# Nanobody swaps against a DUF2087 domain

The target is a DUF2087 domain-containing protein from Proteinivorax.

Target sequence: MNEIFETTQAQQEKIIKNYFEENEKLKLKQMPAKQKRKAVILKRIAEEFNPDSKYTEKEVNDLIENIYPDYVTIRRYLIEFGFMERTKDGSKYWIKR

Starting nanobody, numbered sequentially along the chain: QVQLVESGGGLVQVGGSLRLSCVVSGSISSVNAMGWYRQAPGKRREMVADIRGTGIIFYAGSVKGRFTISRDNAKKTSYLQMNNVKPEDTGVYYCRLIYIFEYWGQGTQVTVSS

Predicted complex (target, then binder):
Amino acid sequence: MNEIFETTQAQQEKIIKNYFEENEKLKLKQMPAKQKRKAVILKRIAEEFNPDSKYTEKEVNDLIENIYPDYVTIRRYLIEFGFMERTKDGSKYWIKR
Amino acid sequence: QVQLVESGGGLVQVGGSLRLSCVVSGSISSVNAMGWYRQAPGKRREMVADIRGTGIIFYAGSVKGRFTISRDNAKKTSYLQMNNVKPEDTGVYYCRLIYIFEYWGQGTQVTVSS
């Protein structure tokens, strides 16, 4: 979580521009290898969720699949990087405040 | 260096229509996550309509069926078509962009008169 706050606005804009397609819809071209770049990408993806809603795992998967085909990896990263939380049994997911 | 400029506000009669526009300028490559918020005097700013980067659209219940949000990514512009306006639609309408950070426009006044 703290890694994204160490990246400048200009660096974050460059990462977004380089890793997302310039399309009408948000599409991730590939997942970066560096953790700081992952954090920027994941923050942008997390913004697609309504912070006032709780989601089933399928709903999370479907939303992420619109952005990137490997939705399992993105879903796991959203939890691991601290952008989302979930119940122990995985029945509900939500944006971490 | 990112700026959002709303236009199209003004006076409109109850039952009438108005179209708001928001143009984004600056070093930004796309405008795929945009929304419209409004604030009446003494009230909190509330979401009116919102397009997510995936294209999913949310509307406030009070405007569903009357307002339509759209965007033109090539022109870096979002639109809010307001139809069948009511007195409670009066307020300052703000454009919102989520790119990396949250950006807001200066607002445009909409006044609904009988």
């Amino acid at each position: 979580m703290n890694e994204i706050f160490e990246t400048t606005q200009a660096q974050q804009e460059k990462i977004i521009k380089n890793y997302f397609e310039e399309n009408e819809k948000l599409k991730l071209k590939q997942m970066p290898a560096k953790q700081k770049r992952k954090a920027v990408i994941l923050k942008r993806i997390a913004e697609e969720f309504n912070p006032d809603s709780k989601y089933t795992e399928k709903e999370v998967n479907d939303l992420i699949e619109n952005i990137y085909p490997d939705y399992v990896t993105i879903r796991r990263y959203l939890i691991e990087f601290g952008f989302m939380e979930r119940t122990k049994d995985g029945s509900k997911y939500w944006i971490k405040r | 260096q990112v700026q959002l400029v709303e236009s199209g506000g003004g006076l409109v009669q109850v039952g009438g229509s108005l179209r708001l526009s928001c143009v984004v300028s600056g070093s930004i490559s796309s405008v795929n996550a945009m929304g419209w918020y409004r604030q009446a005097p003494g009230k909190r700013r509330e979401m009116v309509a919102d397009i997510r980067g995936t294209g999913i659209i949310f509307y406030a219940g009070s405007v569903k069926g009357r307002f339509t949000i759209s965007r033109d990514n090539a022109k870096k512009t979002s639109y809010l078509q307001m139809n069948n306006v009511k007195p409670e639609d009066t307020g300052v309408y703000y454009c919102r962009l989520i790119y990396i950070f949250e950006y807001w426009g200066q607002g445009t006044q909409v006044t609904v008169s009988s």

Every structure and outcome here reflects how a prediction model sees the interface, and none comes from an experiment.

## Y99M and Y103M

Problem: The starting nanobody is the first working design. What happens when two of its CDR3 tyrosines become methionine?

Solution: The modelled interface deteriorates, so neither swap is kept. Binder Y99 originally rests against target E13 and I16, while Y103 only grazes E13. With both rings replaced by flexible chains, the nanobody has no reliable placement, and either swap could be responsible.

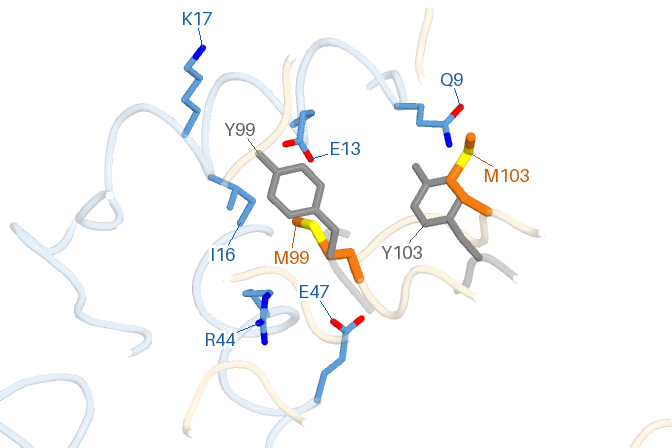
Y99M and Y103M near target Q9, E13 and I16, with old side chains gray, new ones orange and target residues blue. These views use one predicted model apiece and draw its polar contacts as dashes; the text follows the consensus of the predictions, so the two can differ.

## R52Q

Problem: Can glutamine stand in for arginine in CDR2?

Solution: R52Q is predicted to be damaging and is dropped. Binder R52 lies against target E48, whereas the glutamine design finds no convincing position. Removing a positive charge beside an acidic residue is a plausible cause.

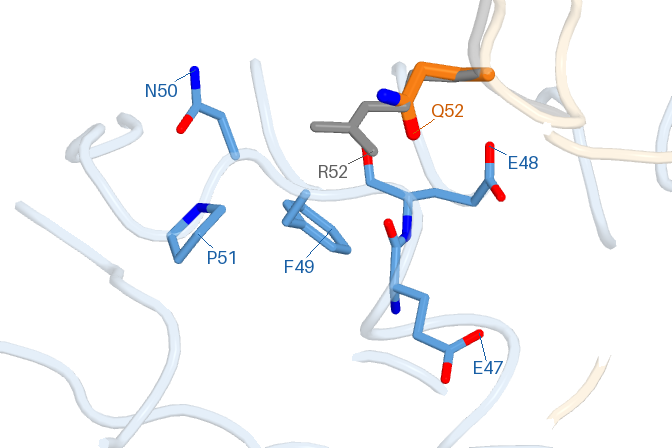
R52Q beside target E47, E48 and F49.

## G53N and Y103N

Problem: How does the nanobody fare with asparagines in CDR2 and CDR3?

Solution: The modelled interface deteriorates, and both swaps are discarded. Binder G53 hydrogen-bonds through its backbone to target E48 and the backbone of L26, while Y103 hardly reaches E13. The new binding arrangement is uncertain. Crowding at 53 is possible, but the pair does not isolate it.

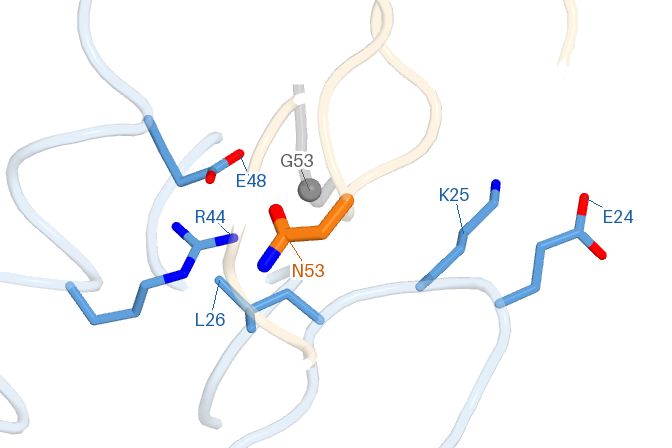
G53N near target L26 and E48, with the variant laid onto the earlier design's pose.

## S29H and Y99W

Problem: What do larger rings at CDR1 position 29 and CDR3 position 99 do?

Solution: The pair is predicted to be tolerated, leaving the working design unchanged. Binder H29 adds target I16 to serine's contact with K17, and W99 adds Q12 and R44 to tyrosine's E13 and I16. Nearby CDR1 residues gain contacts too, but binder I100 loses target E13 and I16, which may offset the gains.

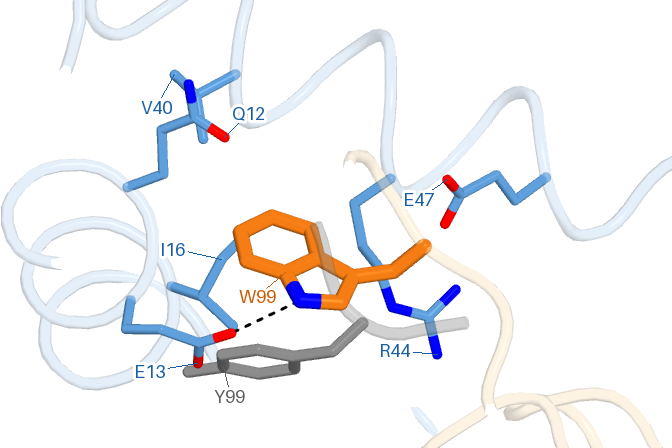
Y99W near target Q12, E13, I16 and R44, with the old binder laid onto the new pose.

## G53L

Problem: What follows from putting leucine at CDR2 position 53?

Solution: This swap is predicted to be damaging and is not kept. Glycine's backbone bonds to target L26 and E48 give way to an unresolved placement. Such a close backbone approach probably leaves little room for a side chain.

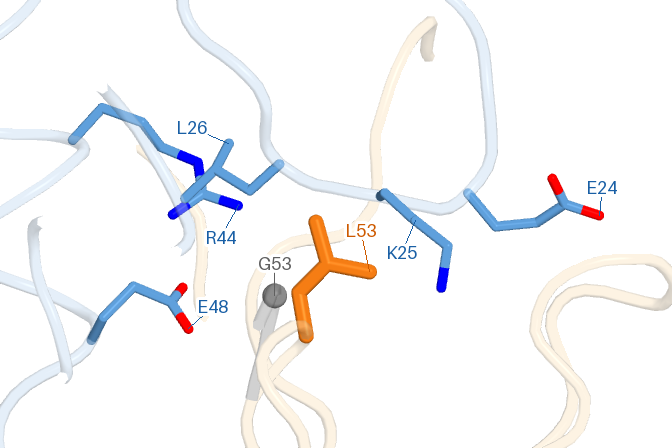
G53L beside target K25, L26 and E48.

## E102D

Problem: Does shortening an acidic CDR3 side chain matter?

Solution: The modelled interface holds level, and the working design retains E102. Neither acid touches the target consistently, which may explain the indifference. Elsewhere, binder V31 meets target L26 and binder Y103 bonds to target E13, without net benefit.

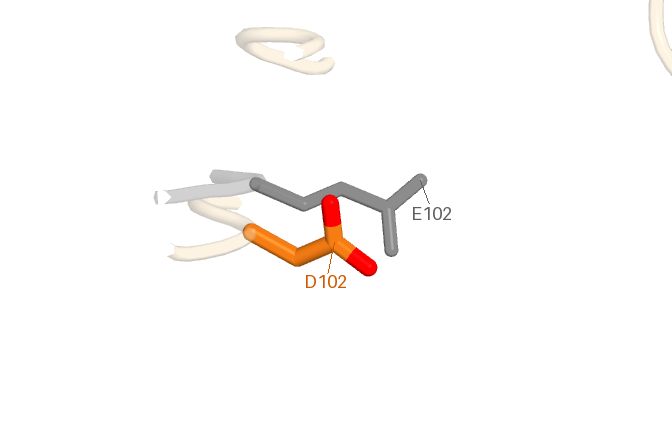
E102D, with no target residue close enough to be drawn.

## N32D

Problem: What is the effect of turning a CDR1 amide into an acid?

Solution: The modelled interface deteriorates, so N32 stays. This binder residue only skims target N23, E24, K25, L26 and R44, yet with aspartate the model cannot settle on a complex. Those light contacts, involving both positive and negative charges, do not explain the result.

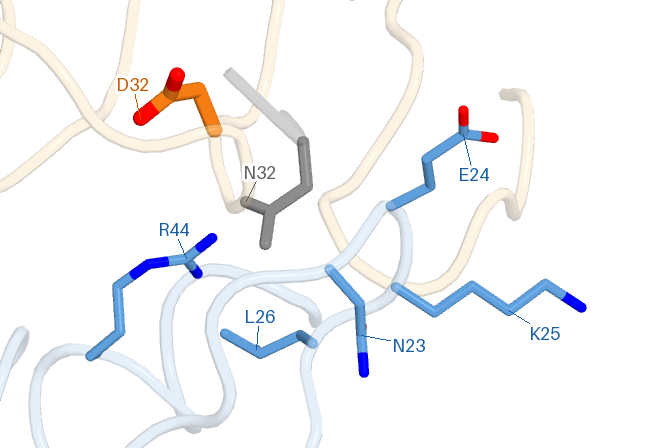
N32D near target N23, E24, K25, L26 and R44.

## Y99D and F101K

Problem: How does CDR3 respond when two aromatic residues become charged?

Solution: Together the swaps are predicted to be damaging, and both are dropped. Binder Y99 covers target E13 and I16, and F101 leans on Q9, but the charged design has no dependable placement. Charges are costly to bury, though neither swap can be singled out.

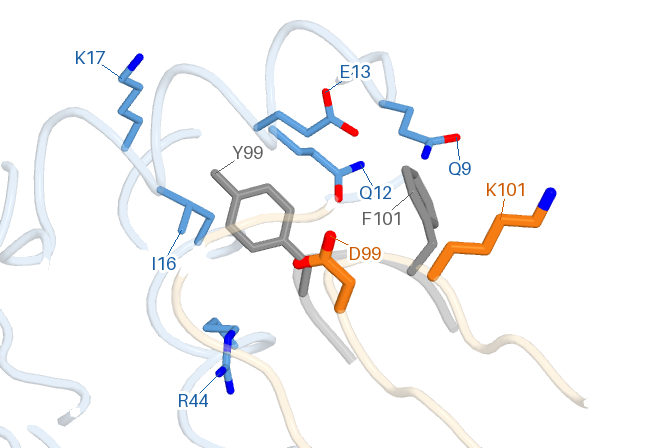
Y99D and F101K near target Q9, E13 and I16.

## I100S and Y103Q

Problem: What about serine and glutamine at these CDR3 positions?

Solution: The modelled interface deteriorates, and neither is retained. Binder I100 nestles against target Q12, E13 and I16, whereas Y103 just brushes E13. The new design cannot be placed with confidence. Losing isoleucine's nonpolar bulk is a likely contributor, although Y103Q may share the blame.

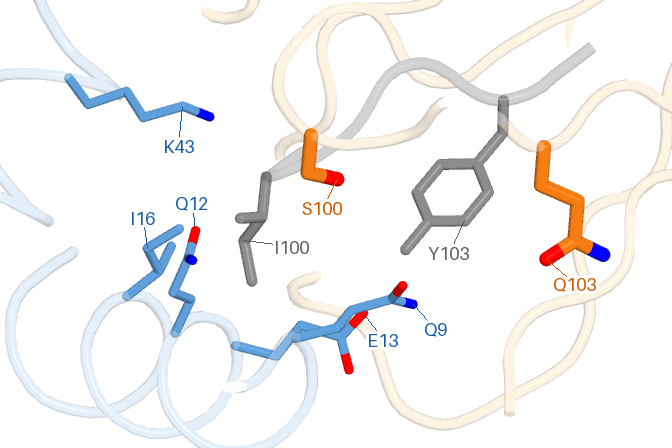
I100S and Y103Q near target Q12, E13 and I16.

## R52K

Problem: How does lysine compare with arginine at CDR2 position 52?

Solution: The modelled interface improves, and R52K enters the working design. Binder K52 keeps the contact with target E48 and adds a hydrogen bond to the E47 backbone, although framework R71 loses its bond to target E24. Taken with R52Q, this suggests that the site favors a positive charge and that lysine fits it better.

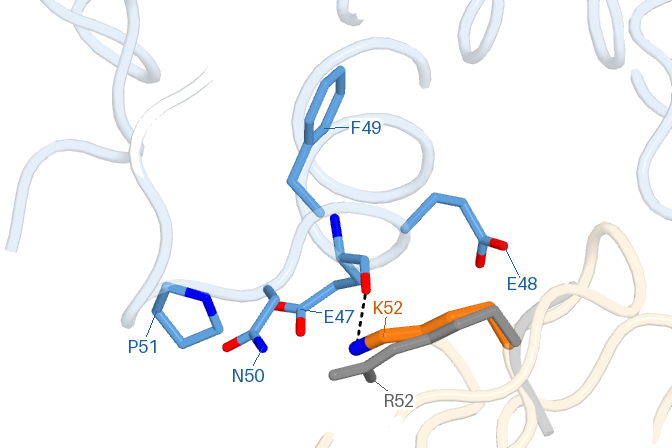
R52K beside target E47, E48 and F49.

## Y99K

Problem: What does lysine do at CDR3 position 99?

Solution: Y99K is predicted to be damaging and is set aside. In the current working design, binder Y99 only grazes target K17, and lysine grazes R44 instead. Approaching that positive charge may be unfavorable, despite a new bond from binder S30 to the target E24 backbone.

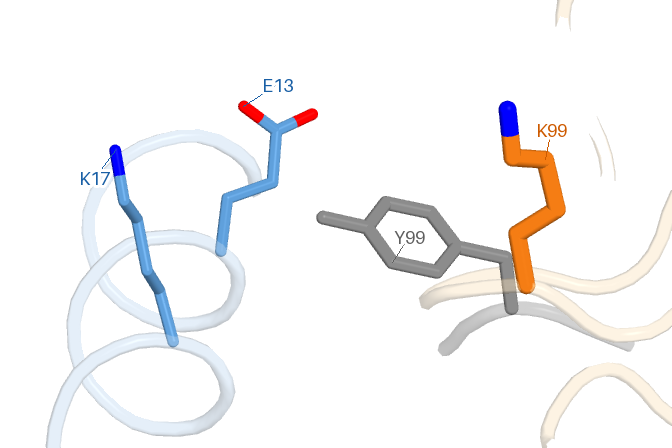
Y99K near target E13 and K17.

## F58H and I98Q

Problem: What comes of more polar residues at CDR2 position 58 and CDR3 position 98?

Solution: The modelled interface deteriorates, so both are rejected. Binder H58 loses phenylalanine's contact with target N50. Q98 stays against target E47, as isoleucine does, and adds a hydrogen bond to it, while binder Y103 bonds to target Q9. The new bonds apparently fail to repay the lost nonpolar surface.

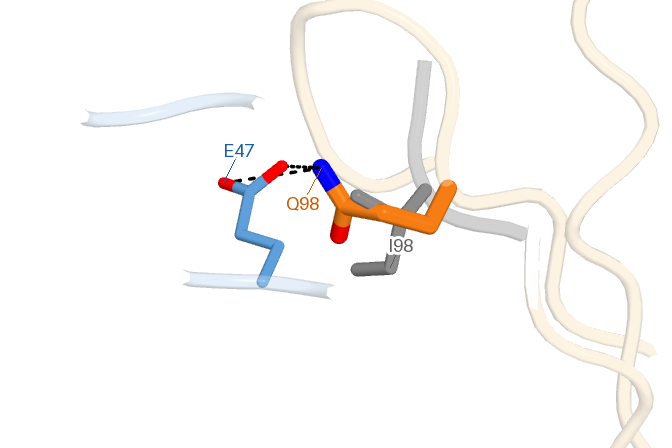
I98Q beside target E47.

## S30H

Problem: How does histidine fare at CDR1 position 30?

Solution: It is predicted to be tolerated but is not carried forward. Binder S30 lightly touches target E22, N23 and E24, whereas histidine settles against I16, K17 and E22. Binder Y103 also bonds to target Q9. Extra contact evidently need not bring an advantage.

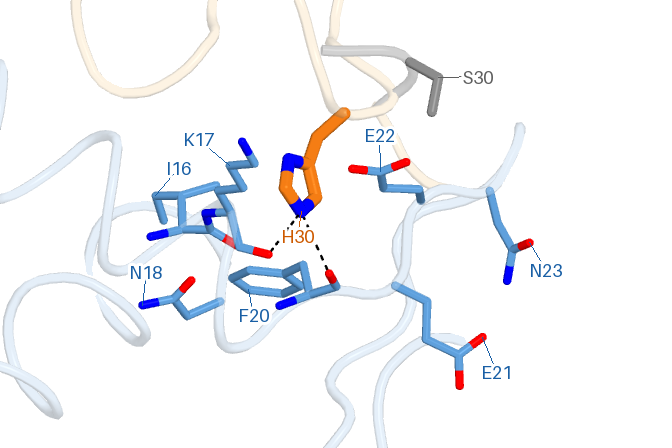
S30H near target I16, K17, E22 and N23.

## Y99I

Problem: What changes with a branched aliphatic residue at CDR3 position 99?

Solution: Y99I is predicted to be advantageous and joins the working design. Tyrosine's faint touch on target K17 becomes contact with I16 and a backbone hydrogen bond to R44. Binder I100 trades target E13 for V40, and binder F58 reaches target F49. Better nonpolar fit may outweigh a new drawback: binder D50 now sits near the like-charged target E47.

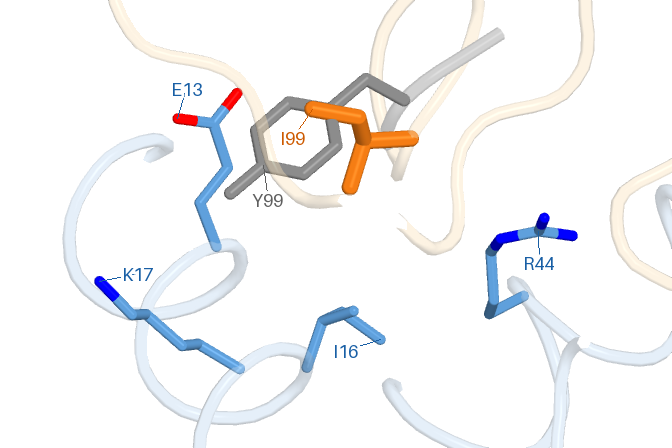
Y99I near target I16, K17 and R44.

## A33N

Problem: What happens when a CDR1 alanine becomes asparagine?

Solution: The modelled interface improves, and A33N is kept. Binder A33 scarcely reaches target R44 and E47, but asparagine hydrogen-bonds to R44, E48 and the E47 backbone. An amide both donates and accepts bonds, which probably suits this mixed patch. Target E47 also loses its unfavorable closeness to binder D50, along with a salt bridge to binder K52.

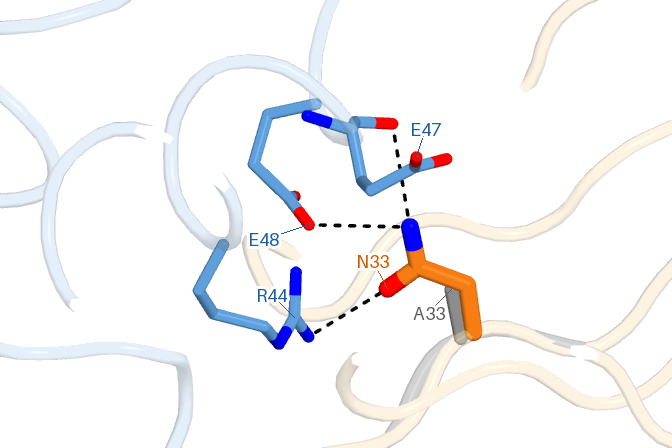
A33N beside target R44, E47 and E48.

## V31A and I98L

Problem: What results from trimming CDR1 position 31 while reshaping CDR3 position 98?

Solution: The pair is predicted to be advantageous, and both swaps are adopted. Binder A31 exchanges valine's contact with target L26 for F20 and bonds through its backbone to R44, as binder I99 loses its own R44 bond. L98, like isoleucine, lies against target E47. Binder S29 and S30 gain contacts with target K17 and E22, respectively. CDR1 may be seated better, but neither swap is tested alone.

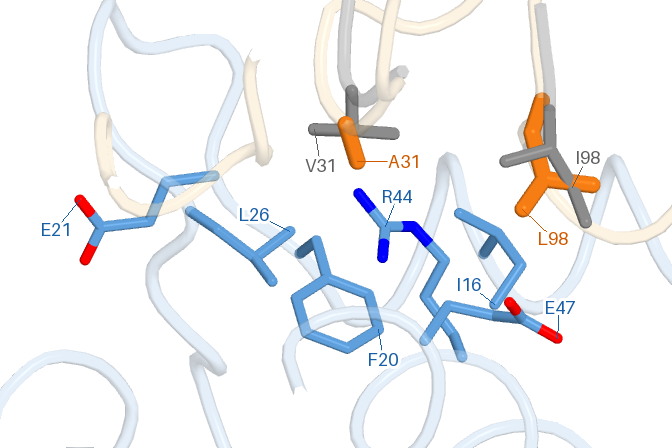
V31A and I98L near target F20, L26, R44 and E47.

## G53K

Problem: How does lysine behave at CDR2 position 53?

Solution: The modelled interface deteriorates, so glycine remains. Binder K53 lies along target E24, K25 and L26 and bonds to the N23 backbone, and binder S27, T54 and N73 gain contacts. However, glycine's backbone bonds to target L26 and E48 disappear. As with asparagine and leucine, a side chain seems to obstruct that close approach.

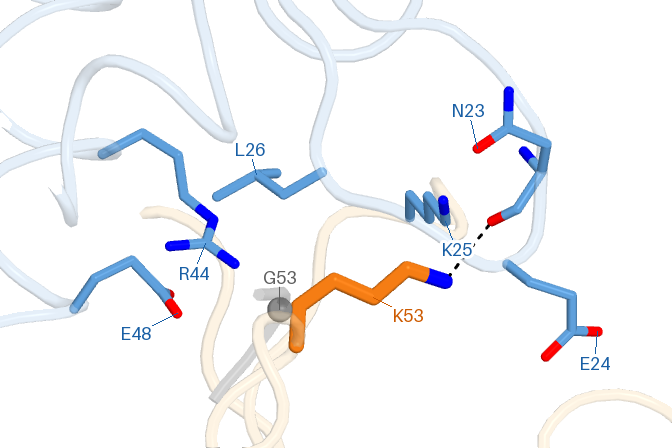
G53K near target N23, E24, K25, L26 and E48.

## S30G and I100L

Problem: What do glycine in CDR1 and leucine in CDR3 do together?

Solution: The modelled interface improves, and the working design takes both. Binder G30 gives up serine's bonds to target E22 and N23. L100 retains isoleucine's contacts with target Q12, I16, V40, K43 and R44, adding backbone bonds to K43 and E47. Binder K52 gains a bond to the target F49 backbone, A31 moves from target F20 to L26, and binder S29 and I99 lose contacts. The new bonds may outweigh the losses, though the credit cannot be divided between the swaps.

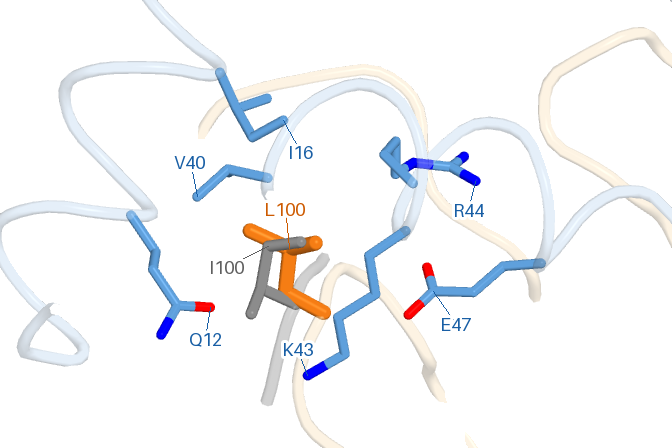
I100L among target Q12, I16, V40, K43, R44 and E47.

## F101Y

Problem: Does adding a hydroxyl to this CDR3 ring make a difference?

Solution: F101Y is predicted to be tolerated, and the working design keeps phenylalanine. Both rings rest against target Q9 and Q12. Tyrosine adds a hydrogen bond to Q12, but binder L100 loses target V40, perhaps cancelling the gain.

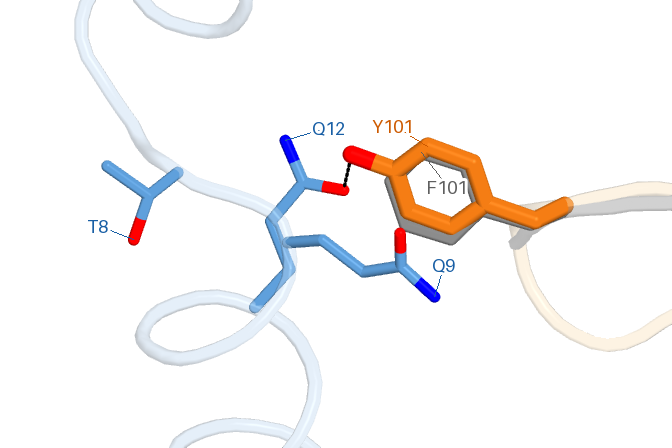
F101Y beside target T8, Q9 and Q12.

## The resulting design

The best design carries S30G, V31A, A33N, R52K, I98L, Y99I and I100L. Its interface is confidently modelled and is predicted to be far better than the starting one.

Final sequence: QVQLVESGGGLVQVGGSLRLSCVVSGSISGANNMGWYRQAPGKRREMVADIKGTGIIFYAGSVKGRFTISRDNAKKTSYLQMNNVKPEDTGVYYCRLLILFEYWGQGTQVTVSS

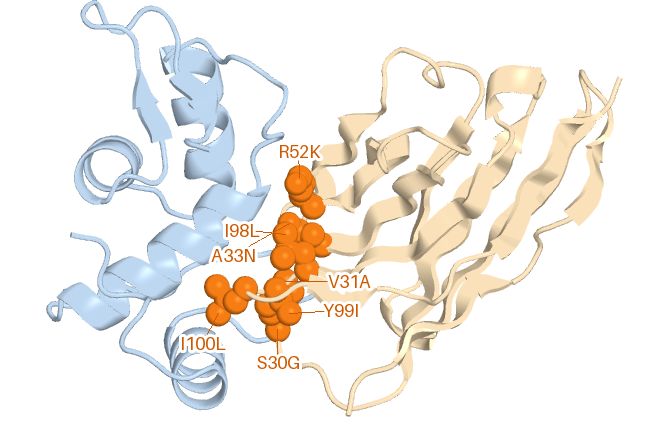
The whole final complex, with the target pale blue, the binder pale orange and side chains that differ from the start as orange spheres.

## What this target wants from a binder

Around target R44, E47 and E48, the predictions favor well-placed hydrogen bonds: an amide at binder position 33, lysine at 52, and glycine at 53, whose backbone links target L26 and E48. Binder T54 also bonds to target E48 and touches I67, while the backbone of binder A31 engages target R44.

Against the target's helices, they favor nonpolar CDR3 residues. Binder L100 spans target Q12, I16, V40, K43 and R44, L98 meets E47, and phenylalanine or tyrosine at 101 covers Q9 and Q12. Isoleucine is preferred at 99, despite having no steady final contact. In CDR2, binder I56 and F58 extend the interface to target L63 and N50.

The predictions argue against a side chain at binder position 53, glutamine at 52, aspartate at 32 and lysine at 99. Paired swaps also suggest caution about making positions 58 and 98 to 101 strongly polar. Added contacts bring no dependable predicted benefit when they displace existing packing or backbone bonds.